# Designing a minibinder against KaiB 1

The target is the KaiB 1 protein from Methylobacteriaceae.

Target sequence: MSGGIAPSGAQDRYSLRLFVAGTAPRSLRAVEFLRRVCETHIPNRYELEIVDIYQQPDLAERDGILAAPTLLKVAPLPERRISGDLLDEDRLLRVLEIDPAMEAR

Starting binder sequence: SKREKMKKFLEKIEKEYIERKKEKIEKASGKNLKKLEKELKEGEEFFKEAKKVFDESDSLKTKLDILQIAISQYGENTEELKKELEEYKEEVKN

In silico complex, binder last:
Amino acid sequence: MSGGIAPSGAQDRYSLRLFVAGTAPRSLRAVEFLRRVCETHIPNRYELEIVDIYQQPDLAERDGILAAPTLLKVAPLPERRISGDLLDEDRLLRVLEIDPAMEAR
Amino acid sequence: SKREKMKKFLEKIEKEYIERKKEKIEKASGKNLKKLEKELKEGEEFFKEAKKVFDESDSLKTKLDILQIAISQYGENTEELKKELEEYKEEVKN
């Protein structure tokens, strides 16, 4: 029994919201890319909510979303967001503070 | 297979939307006709890309994401379609 290892809560779950403009074909590419990055680096450690700003404008205003596509990491804190080019894996991992190497621990 | 069933679900949503939009176009004139024709073209472009992503992705979760967007944007009976989507979400968990 290892007494020095943090509880399982140390593998925090990522809570992610992706705001898209649902009529644009590029929204589908952003969704596919983000899902792929998350499945590669944090499988089973995230929840992804996709919000269409045309269908749910109140949610976009609540979260201060000024452009689409925008990715918001709600948890773990601190909150982070990325707007614009979401098709850059290294940028996603760095800005969202995803460290795949820590998952093995 | 789940992949085949999910693809048929996407195609069902597409078919119902296209048929409904074409019925409205048949009854329309003037500026309303041009608006509806533009909407039909935009919907056709969306479903073309959605099916392409569907075929290219091996991820069932990505397929669920695409279905959610299609239902939200183009679904006629949104609550019934959302219920069917939840059934697929449960199947993907297992």

Every structure and outcome here is a computed prediction, untested by experiment.

## 1. Candidate K61F, D65E

Problem: What happens when the binder's helix 3 takes an aromatic ring through K61F and a longer acid through D65E?

Solution: A large predicted loss. Binder K61 had a salt bridge to target E39, while D65 bridged to target R35 and rested against V31 and I50. The altered binder cannot be placed reliably, so neither change can be singled out. The starting design remains the running best.

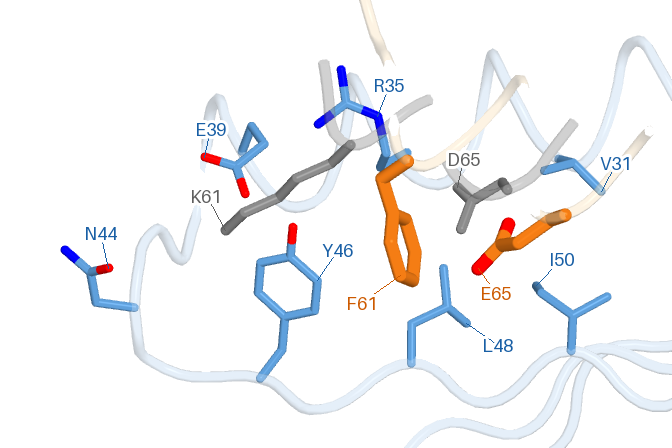
K61F and D65E near target V31, R35, E39 and I50, with old side chains gray, new ones orange and target residues blue. These views use one predicted model apiece and draw its polar contacts as dashes; some don't hold up in repeat predictions, and the text doesn't count them.

## 2. Candidate S59L, K61E

Problem: How does the binder fare with S59L in the loop before helix 3 and the charge reversal K61E?

Solution: The pair brings a predicted gain and becomes the running best. Where S59 only grazed target R35, leucine lies against R35, R36 and E39. E61 trades attraction to target E39 for likely repulsion, but removes a positive charge beside R35. Nearby, binder S57 gains a hydrogen bond to target E32, and binder D58 a salt bridge to target R36. A better seated loop may explain the gain, though either change could be responsible.

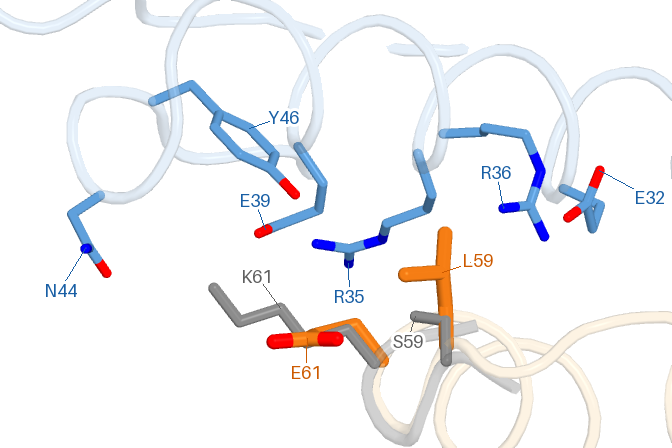
S59L and K61E with target E32, R35, R36 and E39.

## 3. Candidate Q73T

Problem: What does a shorter, branched polar side chain do on helix 3, as in Q73T?

Solution: It yields a predicted gain. Glutamine merely skimmed target G22, T23, D52 and Q55, whereas threonine settles against G22 and T23 and hydrogen bonds to D52. Binder Q68 also gains a hydrogen bond to the backbone of target I50. A compact polar group probably fits more easily beside these target loops. Q73T joins the running best.

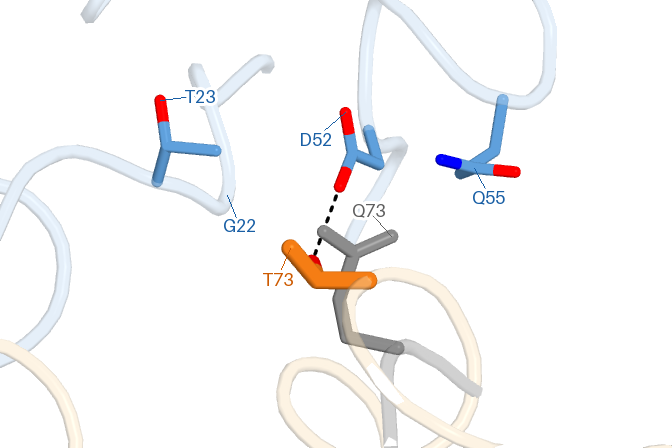
Q73T among target G22, T23, D52 and Q55.

## 4. Candidate Y74F

Problem: Does it matter if Y74F removes a hydroxyl from the next position on helix 3?

Solution: The prediction is essentially unchanged. Phenylalanine meets target T23 more fully than tyrosine did, and binder F46 reaches T23 too, but the backbone of binder S72 loses its hydrogen bond to target Q55. These effects may cancel. The running best keeps Y74.

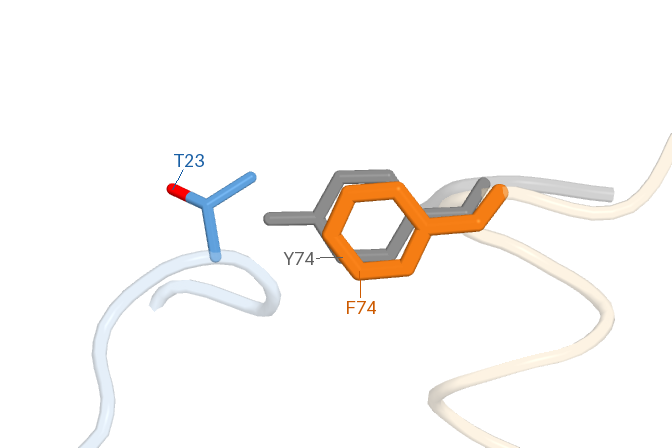
Y74F beside target T23.

## 5. Candidate D65F, S72R

Problem: What follows from placing two larger side chains on helix 3, with D65F and S72R?

Solution: The predicted loss is large. F65 still covers target V31 and I50 but cannot form the salt bridge to R35. R72 leans against target Q55 without the earlier backbone hydrogen bond, and binder Q68 loses its bond to target I50. Added bulk seems a poor substitute for these polar links, even though binder Y74 gains a bond to target T23. Neither change is kept.

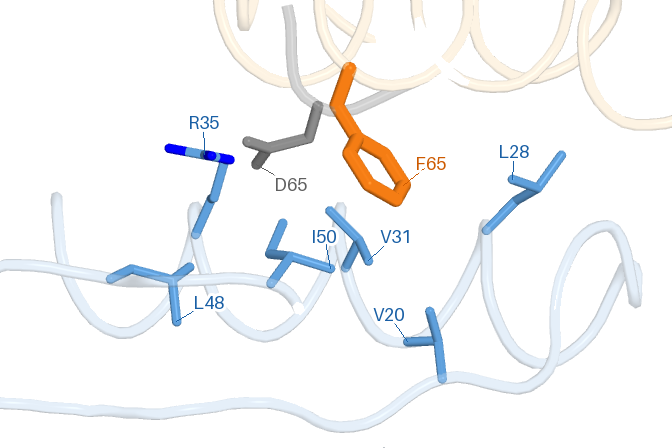
D65F with target V31, R35 and I50.

## 6. Candidate G43A

Problem: Alanine generally suits a helix better than glycine, so what does G43A do in helix 2?

Solution: The candidate is predicted to be about level with the running best. Neither residue makes lasting contact with the target, and any benefit to the helix goes unseen in the outcome. G43 stays.

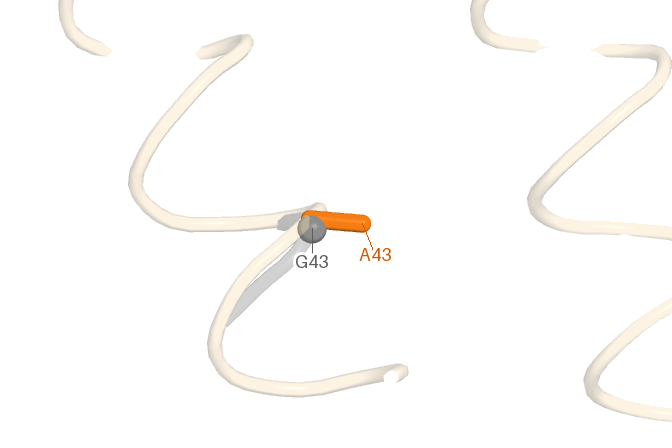
G43A, with no target residue near enough to be drawn.

## 7. Candidate E49P, Y74T

Problem: How do E49P in helix 2 and Y74T in helix 3 fare together?

Solution: They produce a predicted loss. Proline keeps contact with target P25 and L28 but gives up the salt bridge to R29, and may strain the helix. T74 loses tyrosine's faint contact with target T23, while hydrogen bonds from binder S72 and T73 to target Q55 and D52 disappear. Both changes could contribute, and both are dropped.

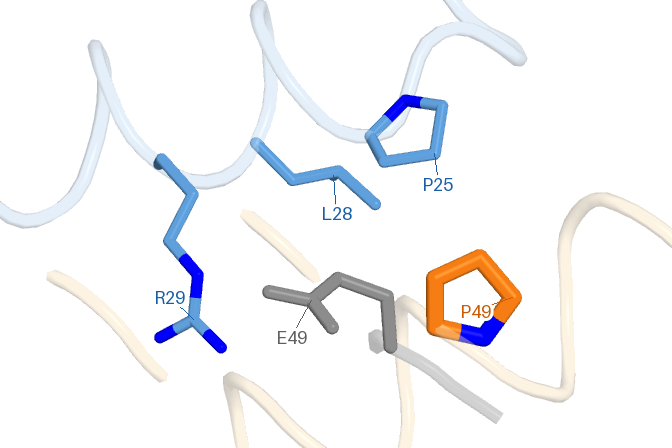
E49P facing target P25, L28 and R29.

## 8. Candidate K52L, V53A

Problem: What if helix 2 sheds a charge through K52L and some bulk through V53A?

Solution: A large loss is predicted. L52 removes a positive charge near target R29 but finds no steady contact of its own. V53 had nestled against target R29 and E32, whereas alanine hardly reaches L28 and E32. The salt bridge from binder E56 to target R29 also goes, as does the bond from binder S57 to target E32. Poorer packing may outweigh any relief from repulsion. The running best stands.

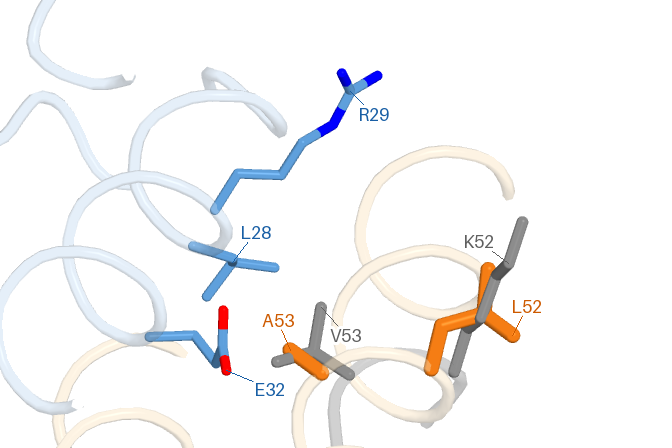
K52L and V53A opposite target L28, R29 and E32.

## 9. Candidate S57N

Problem: How does the loop respond when S57N exchanges a hydroxyl for an amide?

Solution: The result is a predicted loss. Like serine, asparagine touches target E32 and hydrogen bonds to it. However, binder L59 parts from target R36 and binder E49 from target P25, while binder I66 reaches target L28. The larger side chain may nudge the binder out of its earlier fit. S57 is retained.

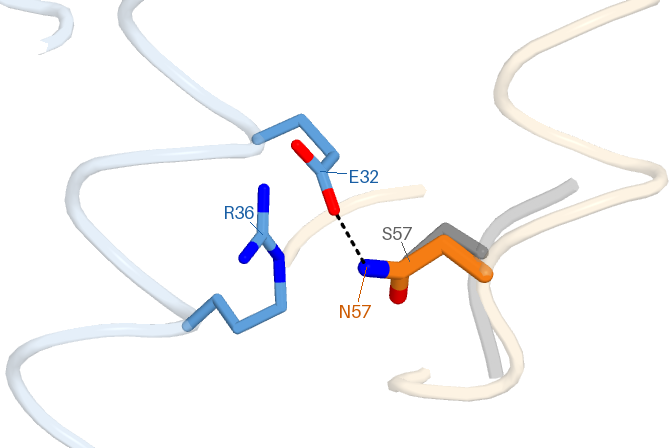
S57N next to target E32 and R36.

## 10. Candidate E49H, D65E

Problem: What comes of combining E49H on helix 2 with D65E on helix 3?

Solution: This candidate suffers a large predicted loss. Binder E49 and D65 had formed salt bridges to target R29 and R35, respectively, and the new complex is too uncertain for its contacts to be read. Both candidates carrying D65E end this way, hinting that the acid's length matters, although each has a second change. The running best is unaltered.

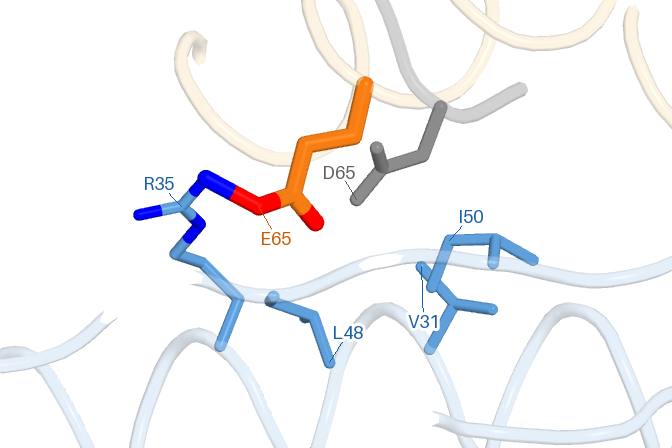
D65E with target V31, R35, L48 and I50.

## 11. Candidate S57N, I69S

Problem: What happens when the loop change S57N is accompanied by I69S on helix 3?

Solution: Together they give a large predicted loss and are set aside. I69 had filled a mostly nonpolar patch formed by target V20, G22, L28 and I50, with which serine makes no stable contact. N57 keeps the hydrogen bond to target E32. Since S57N alone costs less, the further loss probably comes from vacating that patch.

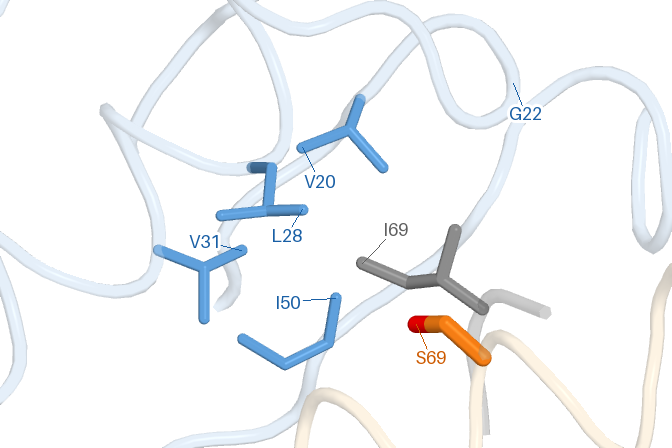
I69S amid target V20, G22, L28, V31 and I50.

## 12. Candidate F46M, S57D

Problem: What is the effect of a flexible side chain on helix 2, F46M, together with an acid in the loop, S57D?

Solution: The prediction shows a large loss. Methionine preserves the contact with target L28. D57, however, sets a negative charge against target E32, where serine offered a hydrogen bond, and binder L59 slips off target R36. Repulsion is a plausible cause, though losing the aromatic ring may also count. Neither change carries forward.

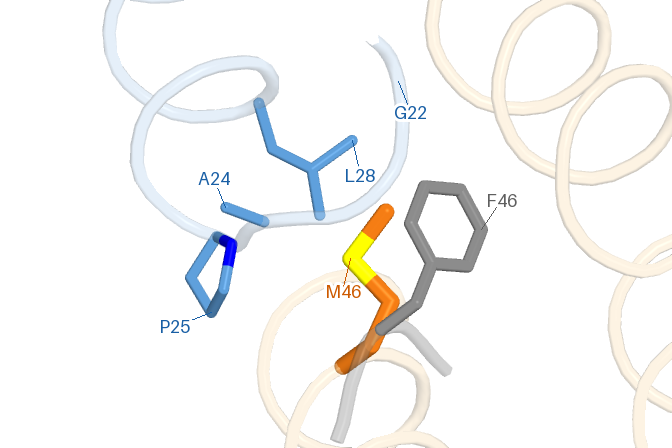
F46M near target G22, A24, P25 and L28.

## 13. Candidate L59K, T62S

Problem: Where does the design land with L59K in the loop and T62S early in helix 3?

Solution: It takes a large predicted loss. K59 touches target R36 and E39 but loses leucine's contact with R35, and brings a positive charge toward both arginines, which may be unfavorable. S62 keeps the contact with target E32 and adds R35. Binder S57 and Q68 lose their hydrogen bonds to the target. The two effects cannot be separated, and the running best holds.

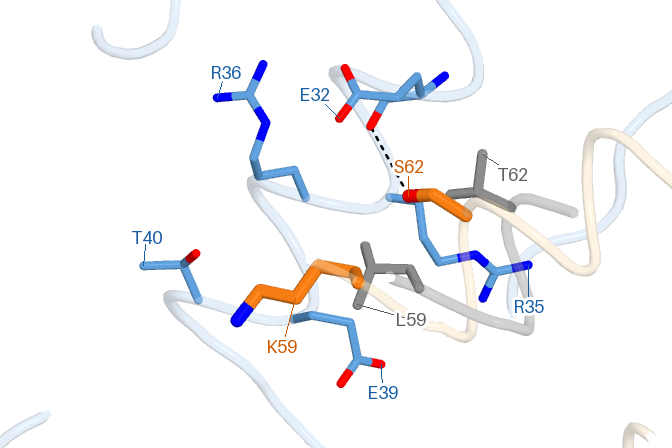
L59K and T62S alongside target E32, R35, R36 and E39.

## 14. Candidate V53N, D65M

Problem: What if V53N makes a helix 2 position polar while D65M makes a helix 3 position nonpolar?

Solution: A large predicted loss rules the pair out. The changes remove the valine that lay against target R29 and E32 and the acid that paired with target R35. No dependable arrangement of the complex emerges, so what the new side chains do is unknown.

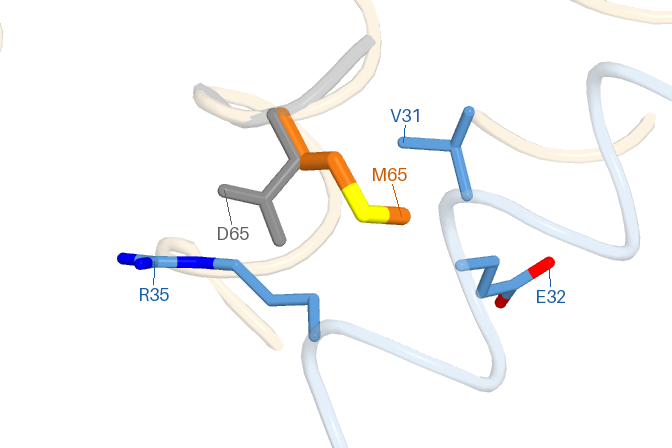
D65M near target V31, E32 and R35, with the old binder superimposed on the new pose.

## 15. Candidate F46W, T73N

Problem: How does a larger ring on helix 2, F46W, combine with an amide on helix 3, T73N?

Solution: A gain is predicted, and both changes enter the running best. F46 touched only target L28, while tryptophan spreads across T23, P25 and L28 and hydrogen bonds to the backbone of G22. N73 gives up contact with target G22, keeps T23 and the bond to D52, and adds a bond to Q55. Broader coverage and added hydrogen bonding probably help, though each change's share is unknown.

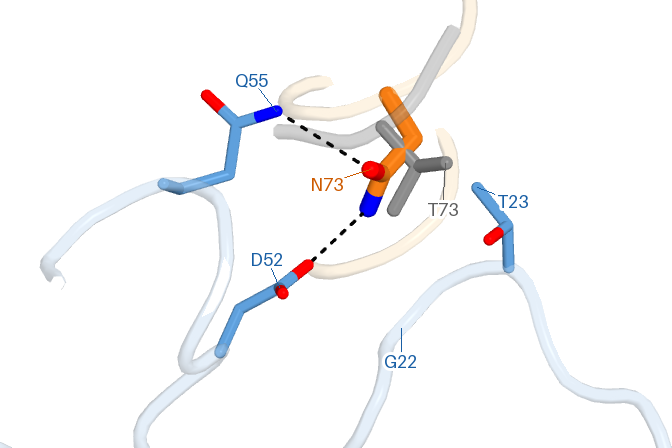
T73N among target G22, T23, D52 and Q55.

## 16. Candidate T62W, I69F

Problem: What do larger aromatic side chains do on helix 3, with T62W and I69F?

Solution: They bring a large predicted loss. T62 had sat against target E32, and I69 against target G22 and I50. The rings may be too bulky for these places, but without a trustworthy placement of the binder this remains a guess. The running best keeps T62 and I69.

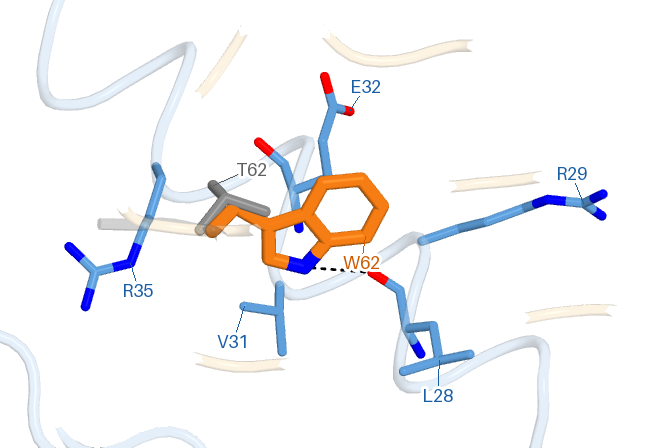
T62W with target L28, R29, V31, E32 and R35.

## 17. Candidate K52Y, L59N

Problem: What results from K52Y on helix 2 and L59N in the loop?

Solution: There is little predicted difference. Y52 removes the positive charge near target R29 without engaging the target, and N59 only brushes target R35, E39 and Y46. Binder E56 and S57 lose their polar links to target R29 and E32. The thinner contacts do not explain the even outcome, which suggests that leucine is not indispensable. The running best stays as it is.

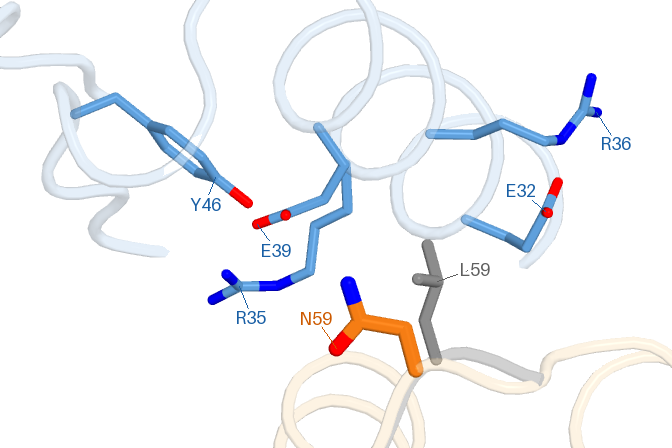
L59N near target R35, R36, E39 and Y46.

## 18. Candidate W46F, T62A

Problem: What happens if W46F restores phenylalanine on helix 2 while T62A trims helix 3?

Solution: The outcome is a predicted loss, so neither change is kept. F46 touches target T23 and L28 but lacks tryptophan's contact with P25 and its bond to G22. A62 still meets target E32 and adds R35, while binder E56 loses its salt bridge to target R29. This fits a useful role for tryptophan without isolating it.

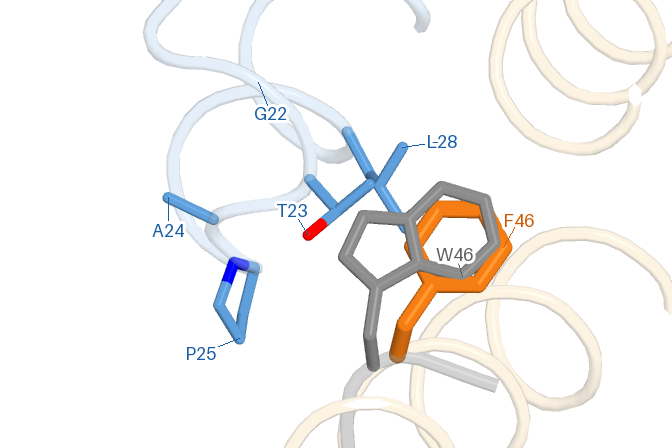
W46F beside target G22, T23, P25 and L28.

## The final design and what the target wants

The overall best is candidate 15, which carries F46W, S59L, K61E and Q73N, the last reached by way of threonine. It shows a large predicted gain over the start, and its interface is modelled with confidence.

Final binder sequence: SKREKMKKFLEKIEKEYIERKKEKIEKASGKNLKKLEKELKEGEEWFKEAKKVFDESDLLETKLDILQIAISNYGENTEELKKELEEYKEEVKN

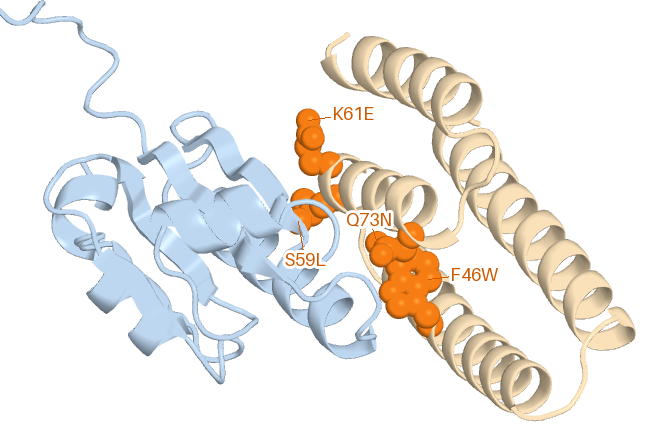
The whole final complex, with the target pale blue, the binder pale orange and side chains that differ from the start as orange spheres.

The predictions favor nonpolar side chains of moderate size at binder positions 69 and 53: isoleucine against target G22 and I50, and valine against target R29 and E32. Around the target loop containing G22 and T23, they favor side chains that both cover surface and hydrogen bond, namely tryptophan at binder position 46 and a compact polar residue at 73 that reaches target D52.

Along the target's charged helix, they favor acids opposite the arginines: binder E49 and E56 for target R29, binder D58 for target R36, and binder D65 for target R35. Every candidate replacing D65 shows a large predicted loss, though always alongside another change. In and beside the binder's loop, the preferred combination is a small hydrogen bond donor, S57, with L59, E61 and T62.

The predictions argue most directly against asparagine at binder position 57 and serine at 69. With less certainty, because the changes come in pairs, they also discourage an acid at 57, lysine at 59, proline at 49, a smaller or polar residue at 53, and bulky rings at 62 and 69.